# Fitting a nanobody to a SPOR domain

This site poses a problem of mixed chemistry. On the target, a SPOR domain-containing protein from Acidobacteriota, a helix and a neighbouring loop display nonpolar side chains among charged and polar ones. A binder has to cover the greasy parts without leaving the polar groups cut off from both water and hydrogen-bond partners.

Target sequence: MKNTKFIVKVNRGGTHVLQYVRRIDRTPIQTTINRKLALVMGRFTAEDAVKSLQNSRCSPELVSVQVRA

Starting nanobody (VHH): QVQLVESGGGLVQAGGSLRLSCAASRRPISDYTIAWFRQAPGKEREFVAKIRGGDGSTTYGDSVKGRFTISRDKGKNTVYLQMDSLKPEDTAVYYCAAALPAFARDEPEGYHYWGQGTQVTVSS

A model of the two together, with the target as the first chain:
Amino acid sequence: MKNTKFIVKVNRGGTHVLQYVRRIDRTPIQTTINRKLALVMGRFTAEDAVKSLQNSRCSPELVSVQVRA
Amino acid sequence: QVQLVESGGGLVQAGGSLRLSCAASRRPISDYTIAWFRQAPGKEREFVAKIRGGDGSTTYGDSVKGRFTISRDKGKNTVYLQMDSLKPEDTAVYYCAAALPAFARDEPEGYHYWGQGTQVTVSS
């Protein structure tokens, strides 16, 4: 059975490198350029992360991923 | 998403005590850092205390350290603020707020879920 989970992709102003949210369990937030190391999250947690990262200099977005059950 | 409701505010004499509650619903409080902020008229919101959902670690603002205690009851999905040795300067609307731990600073930025506030008035 496959389940839909999410990672958060971030494109920050002033940089050309896409990054992915890596850790959210304490300050500061950590990101990585390696998609394979991105934190896989449920929808609500991912949505909270996007909301928290959103501003005029940062364009976070949800990316759905399929994971084996 | 997470919904927060404060209660327990009221009028109290200086030197007295009061316990505020922040009841959470729809999400467990262990997923978040829950913080108390307060706002007196004409002032910006001031950080009071926070408790991190994962490990329960606590942090206090300098003006309340030693007098206020933040705690939680995961079974009731509720965070408490015990306020002792109250002073007139503690008069404010008290808000609870929630954020993912990575975004939970000692400033209102990053907290996207807020209760309605509960008034605390300390008379001299």

Nothing here is measured in a lab: the structures are predicted, and each effect is judged by how a model rates the interface. Numbering runs sequentially along each chain and follows no antibody scheme.

The starting nanobody meets the target mainly through CDR3, its third binding loop, with help from CDR1. Each mutant is made from, and compared with, the best design so far, called the parent. All mutations are in the binder.

## 1. Phenylalanine 103 to valine

Phe103, in CDR3, rests against the target's Ile29, Ser52 and Leu53. With valine, the mutant comes out behind in the prediction. The model finds no reliable placement for it, probably because the short, branched side chain cannot fill the space the ring occupies.

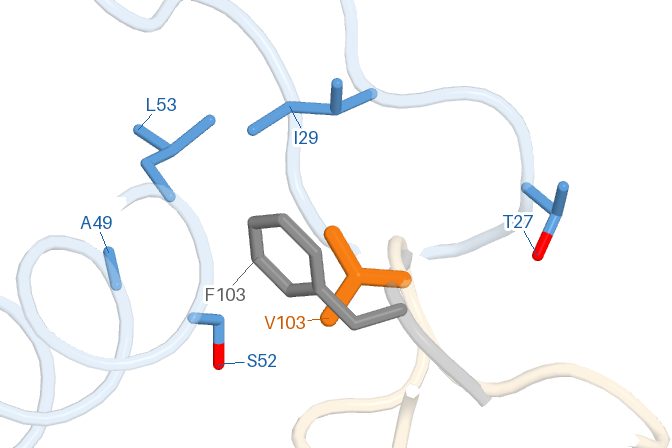
Phenylalanine 103 (gray) to valine (orange), overlaid on the parent's pose, with target residues including Ile29, Ser52 and Leu53 (blue). Here and below, any dashes link polar atoms that lie close in one sampled model; the text goes by what most predictions agree on, which may be fewer bonds.

## 2. Glycine 54 to serine, arginine 105 to tyrosine, aspartate 106 to glycine, histidine 112 to phenylalanine

Gly54 lies in CDR2 and the others in CDR3. Only His112 consistently touches the target, at Lys51 and Ser52. The prediction puts this mutant ahead, and it becomes the parent.

Phe112 keeps those neighbours, Tyr105 reaches target Thr27, and Ser54 and Gly106 make no lasting contact. Binder Tyr113 gains a hydrogen bond to target Lys51, while binder Pro101 loses its backbone bond to Thr27. Added nonpolar contact may help, but no mutation can be credited alone.

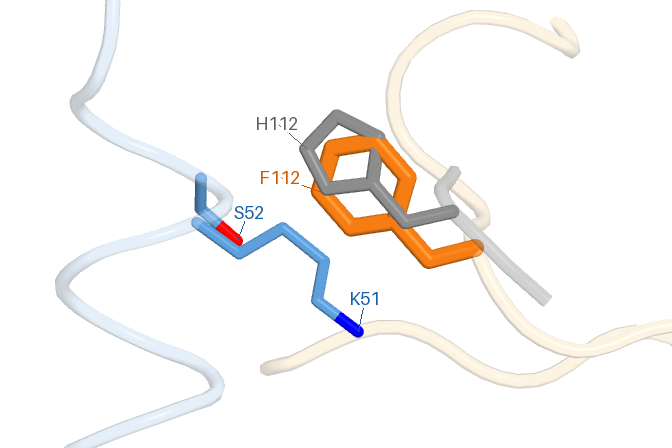
Histidine 112 to phenylalanine, beside target Lys51 and Ser52.

## 3. Alanine 102 to arginine

Ala102, in CDR3, nestles against target Ile24 and Ile29, and its backbone hydrogen-bonds to that of Ile24. The arginine mutant falls far behind in the prediction and has no dependable pose. Backbone pairing holds the chains close, likely leaving no room for a long, charged side chain among the isoleucines.

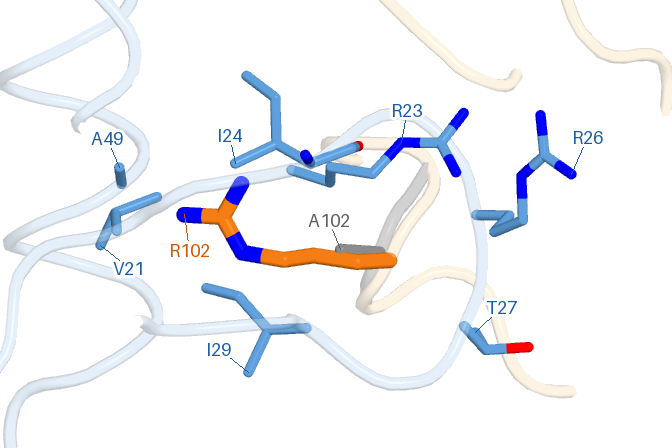
Alanine 102 to arginine, overlaid on the parent's pose near target Ile24 and Ile29.

## 4. Aspartate 31 to methionine, leucine 100 to arginine, phenylalanine 103 to asparagine, tyrosine 105 to lysine

Asp31, in CDR1, grazes target Thr45. In CDR3, Leu100 sits against target Ile24, Asp48 and Ala49, Phe103 covers the patch around Leu53, and Tyr105 meets Thr27. This combination lands far behind, and the model cannot place it with confidence. Making three contact residues polar or charged plausibly dismantles the nonpolar core.

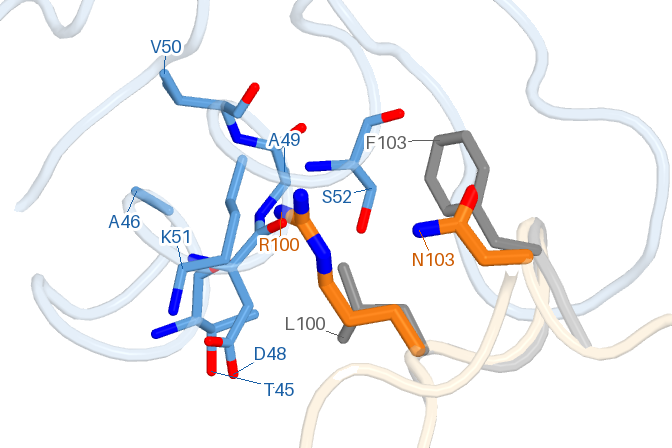
Leucine 100 to arginine and phenylalanine 103 to asparagine, overlaid on the parent's pose by target Asp48, Ala49 and Ser52.

## 5. Phenylalanine 112 to leucine

Phe112 leans on Lys51 and Ser52 of the target helix. Leucine comes out ahead in the prediction and is carried forward. It contacts target Asp48 and Lys51, and the binder's framework residue Gln1 now meets target Phe44. A smaller, more flexible nonpolar side chain may follow the helix surface better than a flat ring.

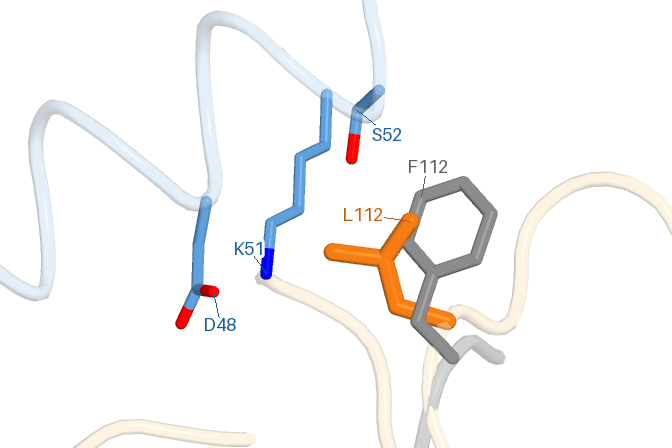
Phenylalanine 112 to leucine, with target Asp48, Lys51 and Ser52.

## 6. Alanine 104 to serine

Ala104, in CDR3, only brushes target Thr27. Mutant and parent finish about level, so alanine stays. Serine makes the same faint contact, suggesting that a small hydroxyl fits here but gains nothing.

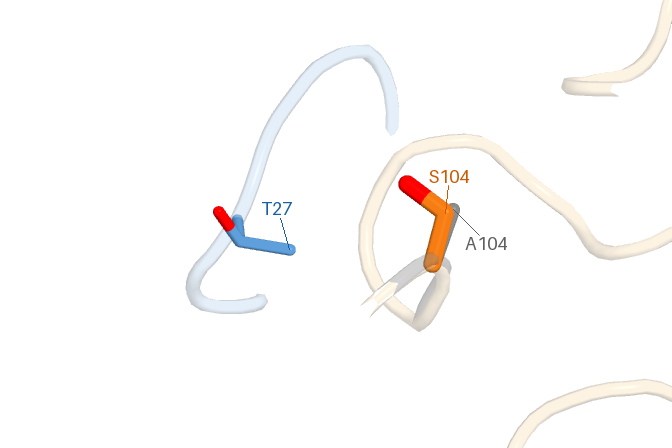
Alanine 104 to serine, next to target Thr27.

## 7. Arginine 27 to methionine, alanine 102 to glutamine, phenylalanine 103 to tyrosine, alanine 104 to threonine

Arg27, in CDR1, lies against target Phe44. Ala102 and Phe103 share contact with target Ile29, and Ala104 skims Thr27. The prediction leaves this mutant far behind, with its position on the target uncertain. Crowding at 102 would echo mutant 3, though the other mutations could contribute.

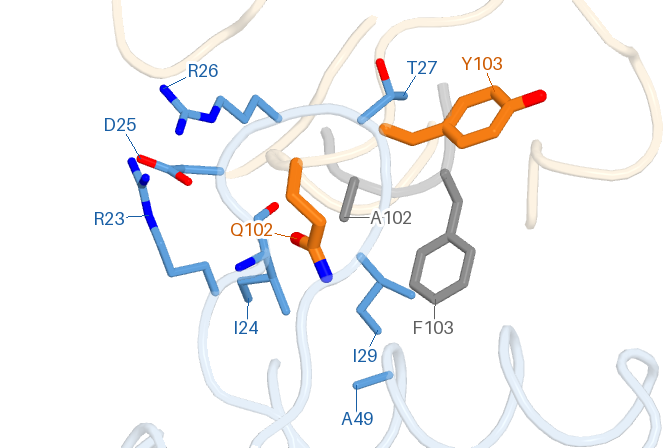
Alanine 102 to glutamine and phenylalanine 103 to tyrosine, overlaid on the parent's pose near target Ile24, Ile29 and Ala49.

## 8. Alanine 104 to histidine

The parent's Ala104 has just its glancing contact with target Thr27. Histidine comes out far behind, and no trustworthy complex emerges. Since serine is tolerated, bulk is the likely problem: the ring may crowd the target or disturb CDR3. A residue with little contact is not necessarily free to change.

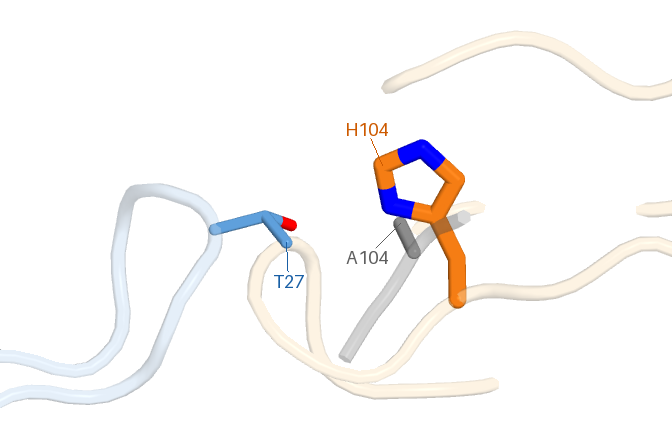
Alanine 104 to histidine, next to target Thr27.

## 9. Arginine 27 to serine, arginine 52 to leucine, leucine 100 to aspartate, alanine 104 to leucine

Arg27 contacts target Phe44, and Arg52, in CDR2, lightly meets target Asp25 and Arg26. Leu100 bridges the target's loop and helix, while Ala104 borders Thr27. Far behind in the prediction, this mutant has no settled pose. Asp100 would put a negative charge beside target Asp48, and Leu104 may be too bulky, but their effects cannot be separated.

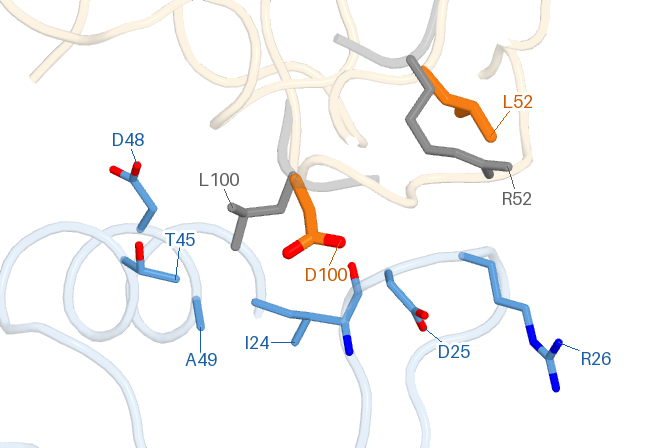
Leucine 100 to aspartate and arginine 52 to leucine, overlaid on the parent's pose with target Asp25, Arg26 and Asp48.

## 10. Phenylalanine 103 to tyrosine

This mutation adds a hydroxyl to the ring that covers target Ile29, Ser52 and Leu53. The mutant drops far behind, and the model is unsure where it sits. The hydroxyl may clash, or be buried without a partner. Together with the valine result, this suggests a snug, nonpolar site.

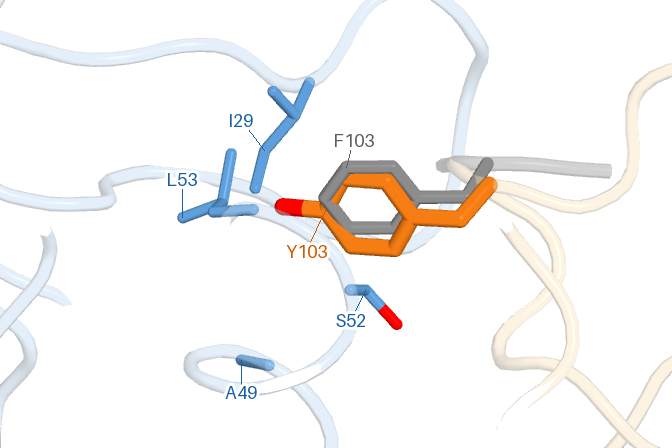
Phenylalanine 103 to tyrosine, among target Ile29, Ala49, Ser52 and Leu53.

## 11. Aspartate 31 to threonine, arginine 52 to lysine, leucine 100 to phenylalanine, tyrosine 105 to glycine

Asp31 and Arg52 make marginal contacts, Leu100 meets target Ile24, Asp48 and Ala49, and Tyr105 covers Thr27. In the prediction, the mutant ends up far behind.

Phe100 additionally reaches target Thr45, and Lys52 hydrogen-bonds to the backbone of target Asp25. Binder Arg27 and Pro101 gain hydrogen bonds too. However, Thr31 and Gly105 make no lasting contact, and binder Tyr113 loses its bond to target Lys51. These losses, or strain from the larger ring, may outweigh the gains.

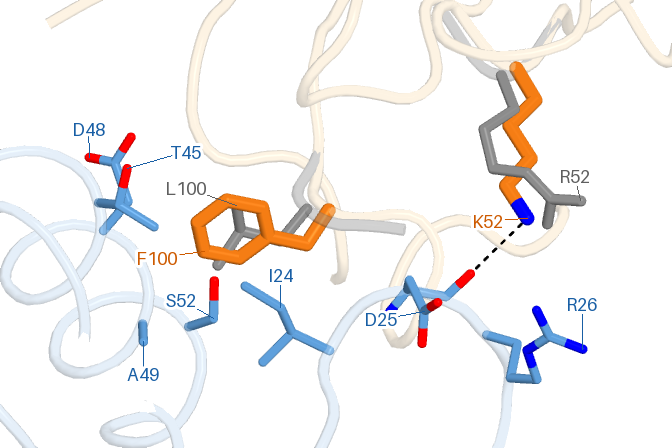
Leucine 100 to phenylalanine and arginine 52 to lysine, with target Ile24, Asp25, Thr45 and Asp48.

## 12. Aspartate 31 to threonine, tyrosine 32 to arginine, proline 101 to tryptophan, phenylalanine 103 to histidine

In CDR1, Asp31 grazes target Thr45 and Tyr32 hydrogen-bonds to target Asp48. Pro101 rests on target Asp25, and Phe103 on the Leu53 patch. This mutant trails far behind and cannot be placed reliably. Losing proline may loosen CDR3, and histidine is more polar than phenylalanine, though neither is tested alone.

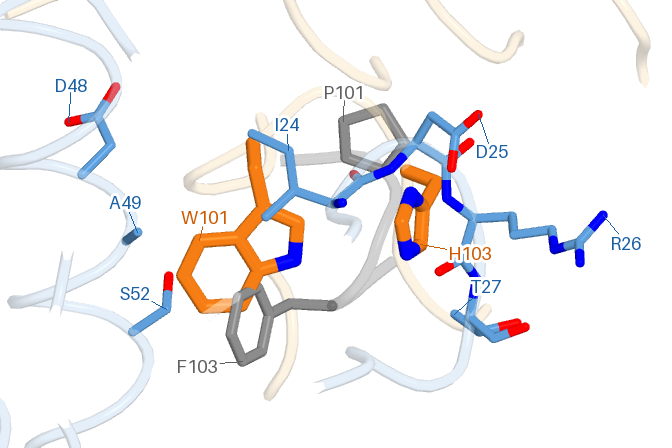
Proline 101 to tryptophan and phenylalanine 103 to histidine, overlaid on the parent's pose near target Asp25, Ala49 and Ser52.

## 13. Tyrosine 113 to leucine

Tyr113, at the end of CDR3, lies against target Asp48 and hydrogen-bonds to both it and Lys51. Leucine puts the mutant far behind in the prediction.

Leu113 scarcely reaches Asp48 and has no hydroxyl, which probably explains the drop. Binder Arg27 now forms a salt bridge with Asp48 but also approaches the like-charged Lys51. At target Phe44, the binder's Arg26 gains contact and its Gln1 loses it.

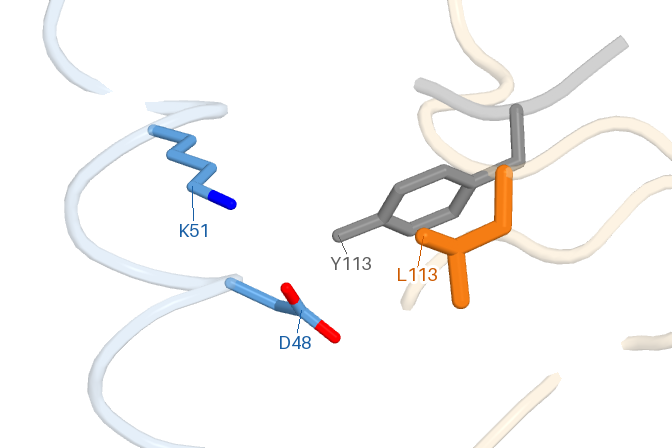
Tyrosine 113 to leucine, with target Asp48 and Lys51.

## 14. Leucine 100 to phenylalanine, proline 101 to phenylalanine, alanine 104 to serine, tyrosine 105 to histidine

These residues line the target loop: Leu100 at Ile24, Pro101 at Asp25, and Ala104 and Tyr105 by Thr27. The mutant comes out far behind, without a convincing pose. Ser104 is neutral alone, so suspicion falls on the others, perhaps the adjacent large rings.

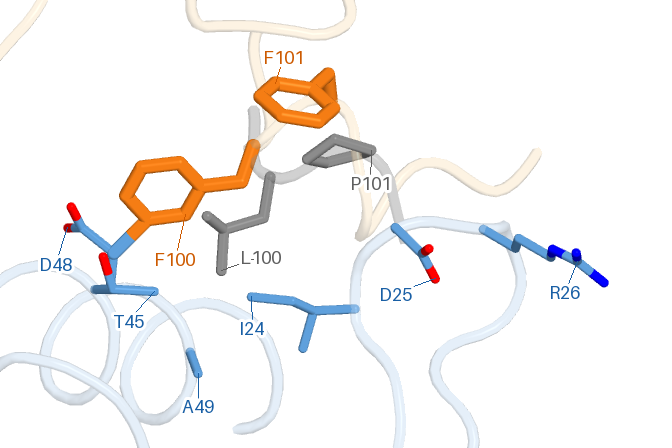
Leucine 100 and proline 101 each to phenylalanine, with target Ile24, Asp25 and Asp48.

## 15. Leucine 100 to phenylalanine, tyrosine 105 to histidine, proline 108 to glutamate, leucine 112 to alanine

Both leucines touch target Asp48 and Tyr105 meets Thr27, while Pro108, also in CDR3, has no consistent partner. The prediction places this mutant far behind and leaves its docking unresolved. Extra bulk at 100, lost contact at 112 or an altered loop shape could each be responsible.

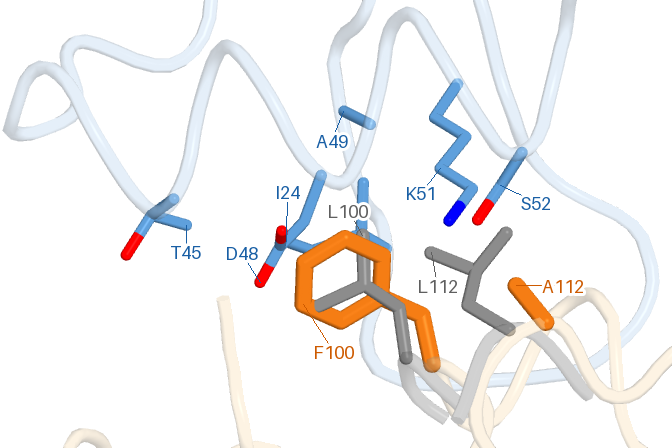
Leucine 100 to phenylalanine and leucine 112 to alanine, with target Ile24, Asp48 and Lys51.

## 16. Glycine 106 to aspartate

Gly106 makes no lasting target contact, and this mutation restores the starting residue. The mutant comes out ahead and becomes the parent. Asp106 has no steady partner on the target either, so contacts do not explain the gain. Replacing flexible glycine may steady CDR3, and mutant 2 may have advanced despite that glycine.

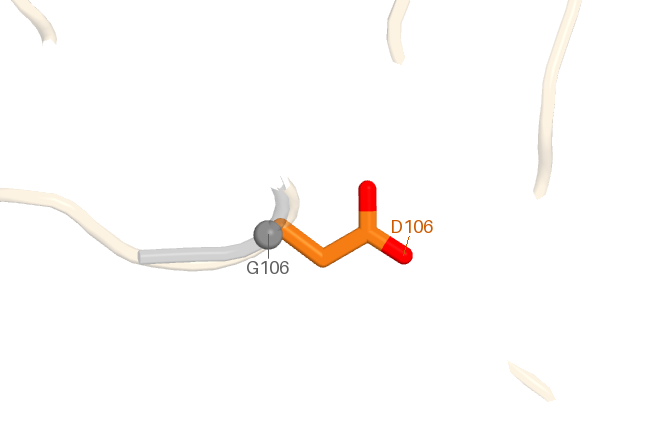
Glycine 106 to aspartate, with no target residue near enough to draw.

## 17. Leucine 100 to phenylalanine

Leu100, against target Ile24, Asp48 and Ala49, now changes alone. Phenylalanine falls far behind in the prediction. It keeps those neighbours and adds Thr45, so the contacts offer no clear cause, although the rigid ring may fit less comfortably. This mutation could also account for part of the decline in mutants 11, 14 and 15.

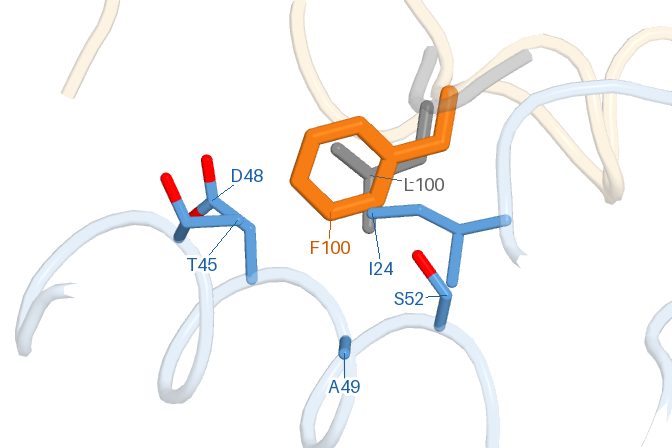
Leucine 100 to phenylalanine, among target Ile24, Thr45, Asp48 and Ala49.

## What this target wants from a binder

The best design is mutant 16, which comes out far ahead of the start, with moderate confidence in its predicted interface. It carries glycine 54 to serine, arginine 105 to tyrosine and histidine 112 to leucine.

Final sequence: QVQLVESGGGLVQAGGSLRLSCAASRRPISDYTIAWFRQAPGKEREFVAKIRGSDGSTTYGDSVKGRFTISRDKGKNTVYLQMDSLKPEDTAVYYCAAALPAFAYDEPEGYLYWGQGTQVTVSS

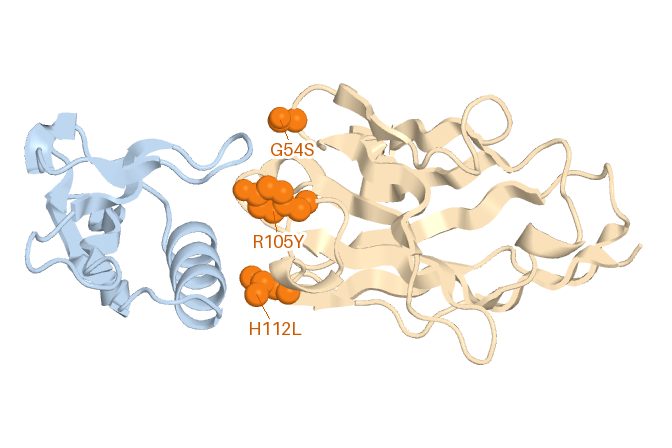
The final complex, with the target pale blue, the binder pale orange and side chains that differ from the start as orange spheres.

The predictions favor a closely fitted, nonpolar CDR3 core. Leucine at 100 spans target Ile24 and Ala49, alanine at 102 allows backbone pairing with Ile24, and phenylalanine at 103 covers Ile29 and Leu53. Beside this core, they favor tyrosine at 113 to hydrogen-bond with target Asp48 and Lys51, leucine over phenylalanine at 112, a small residue at 104, and aspartate over glycine at 106. The binder's Gln1, Arg27, Tyr32, Pro101 and Tyr105 also make contact, but none is tested alone.

The predictions argue against a long, charged side chain at 102, a ring at 100 or 104, shrinking or hydroxylating Phe103, and giving up the hydrogen bonds of Tyr113. On this surface, they favor side chains of matching size and polarity over those that simply touch more of the target.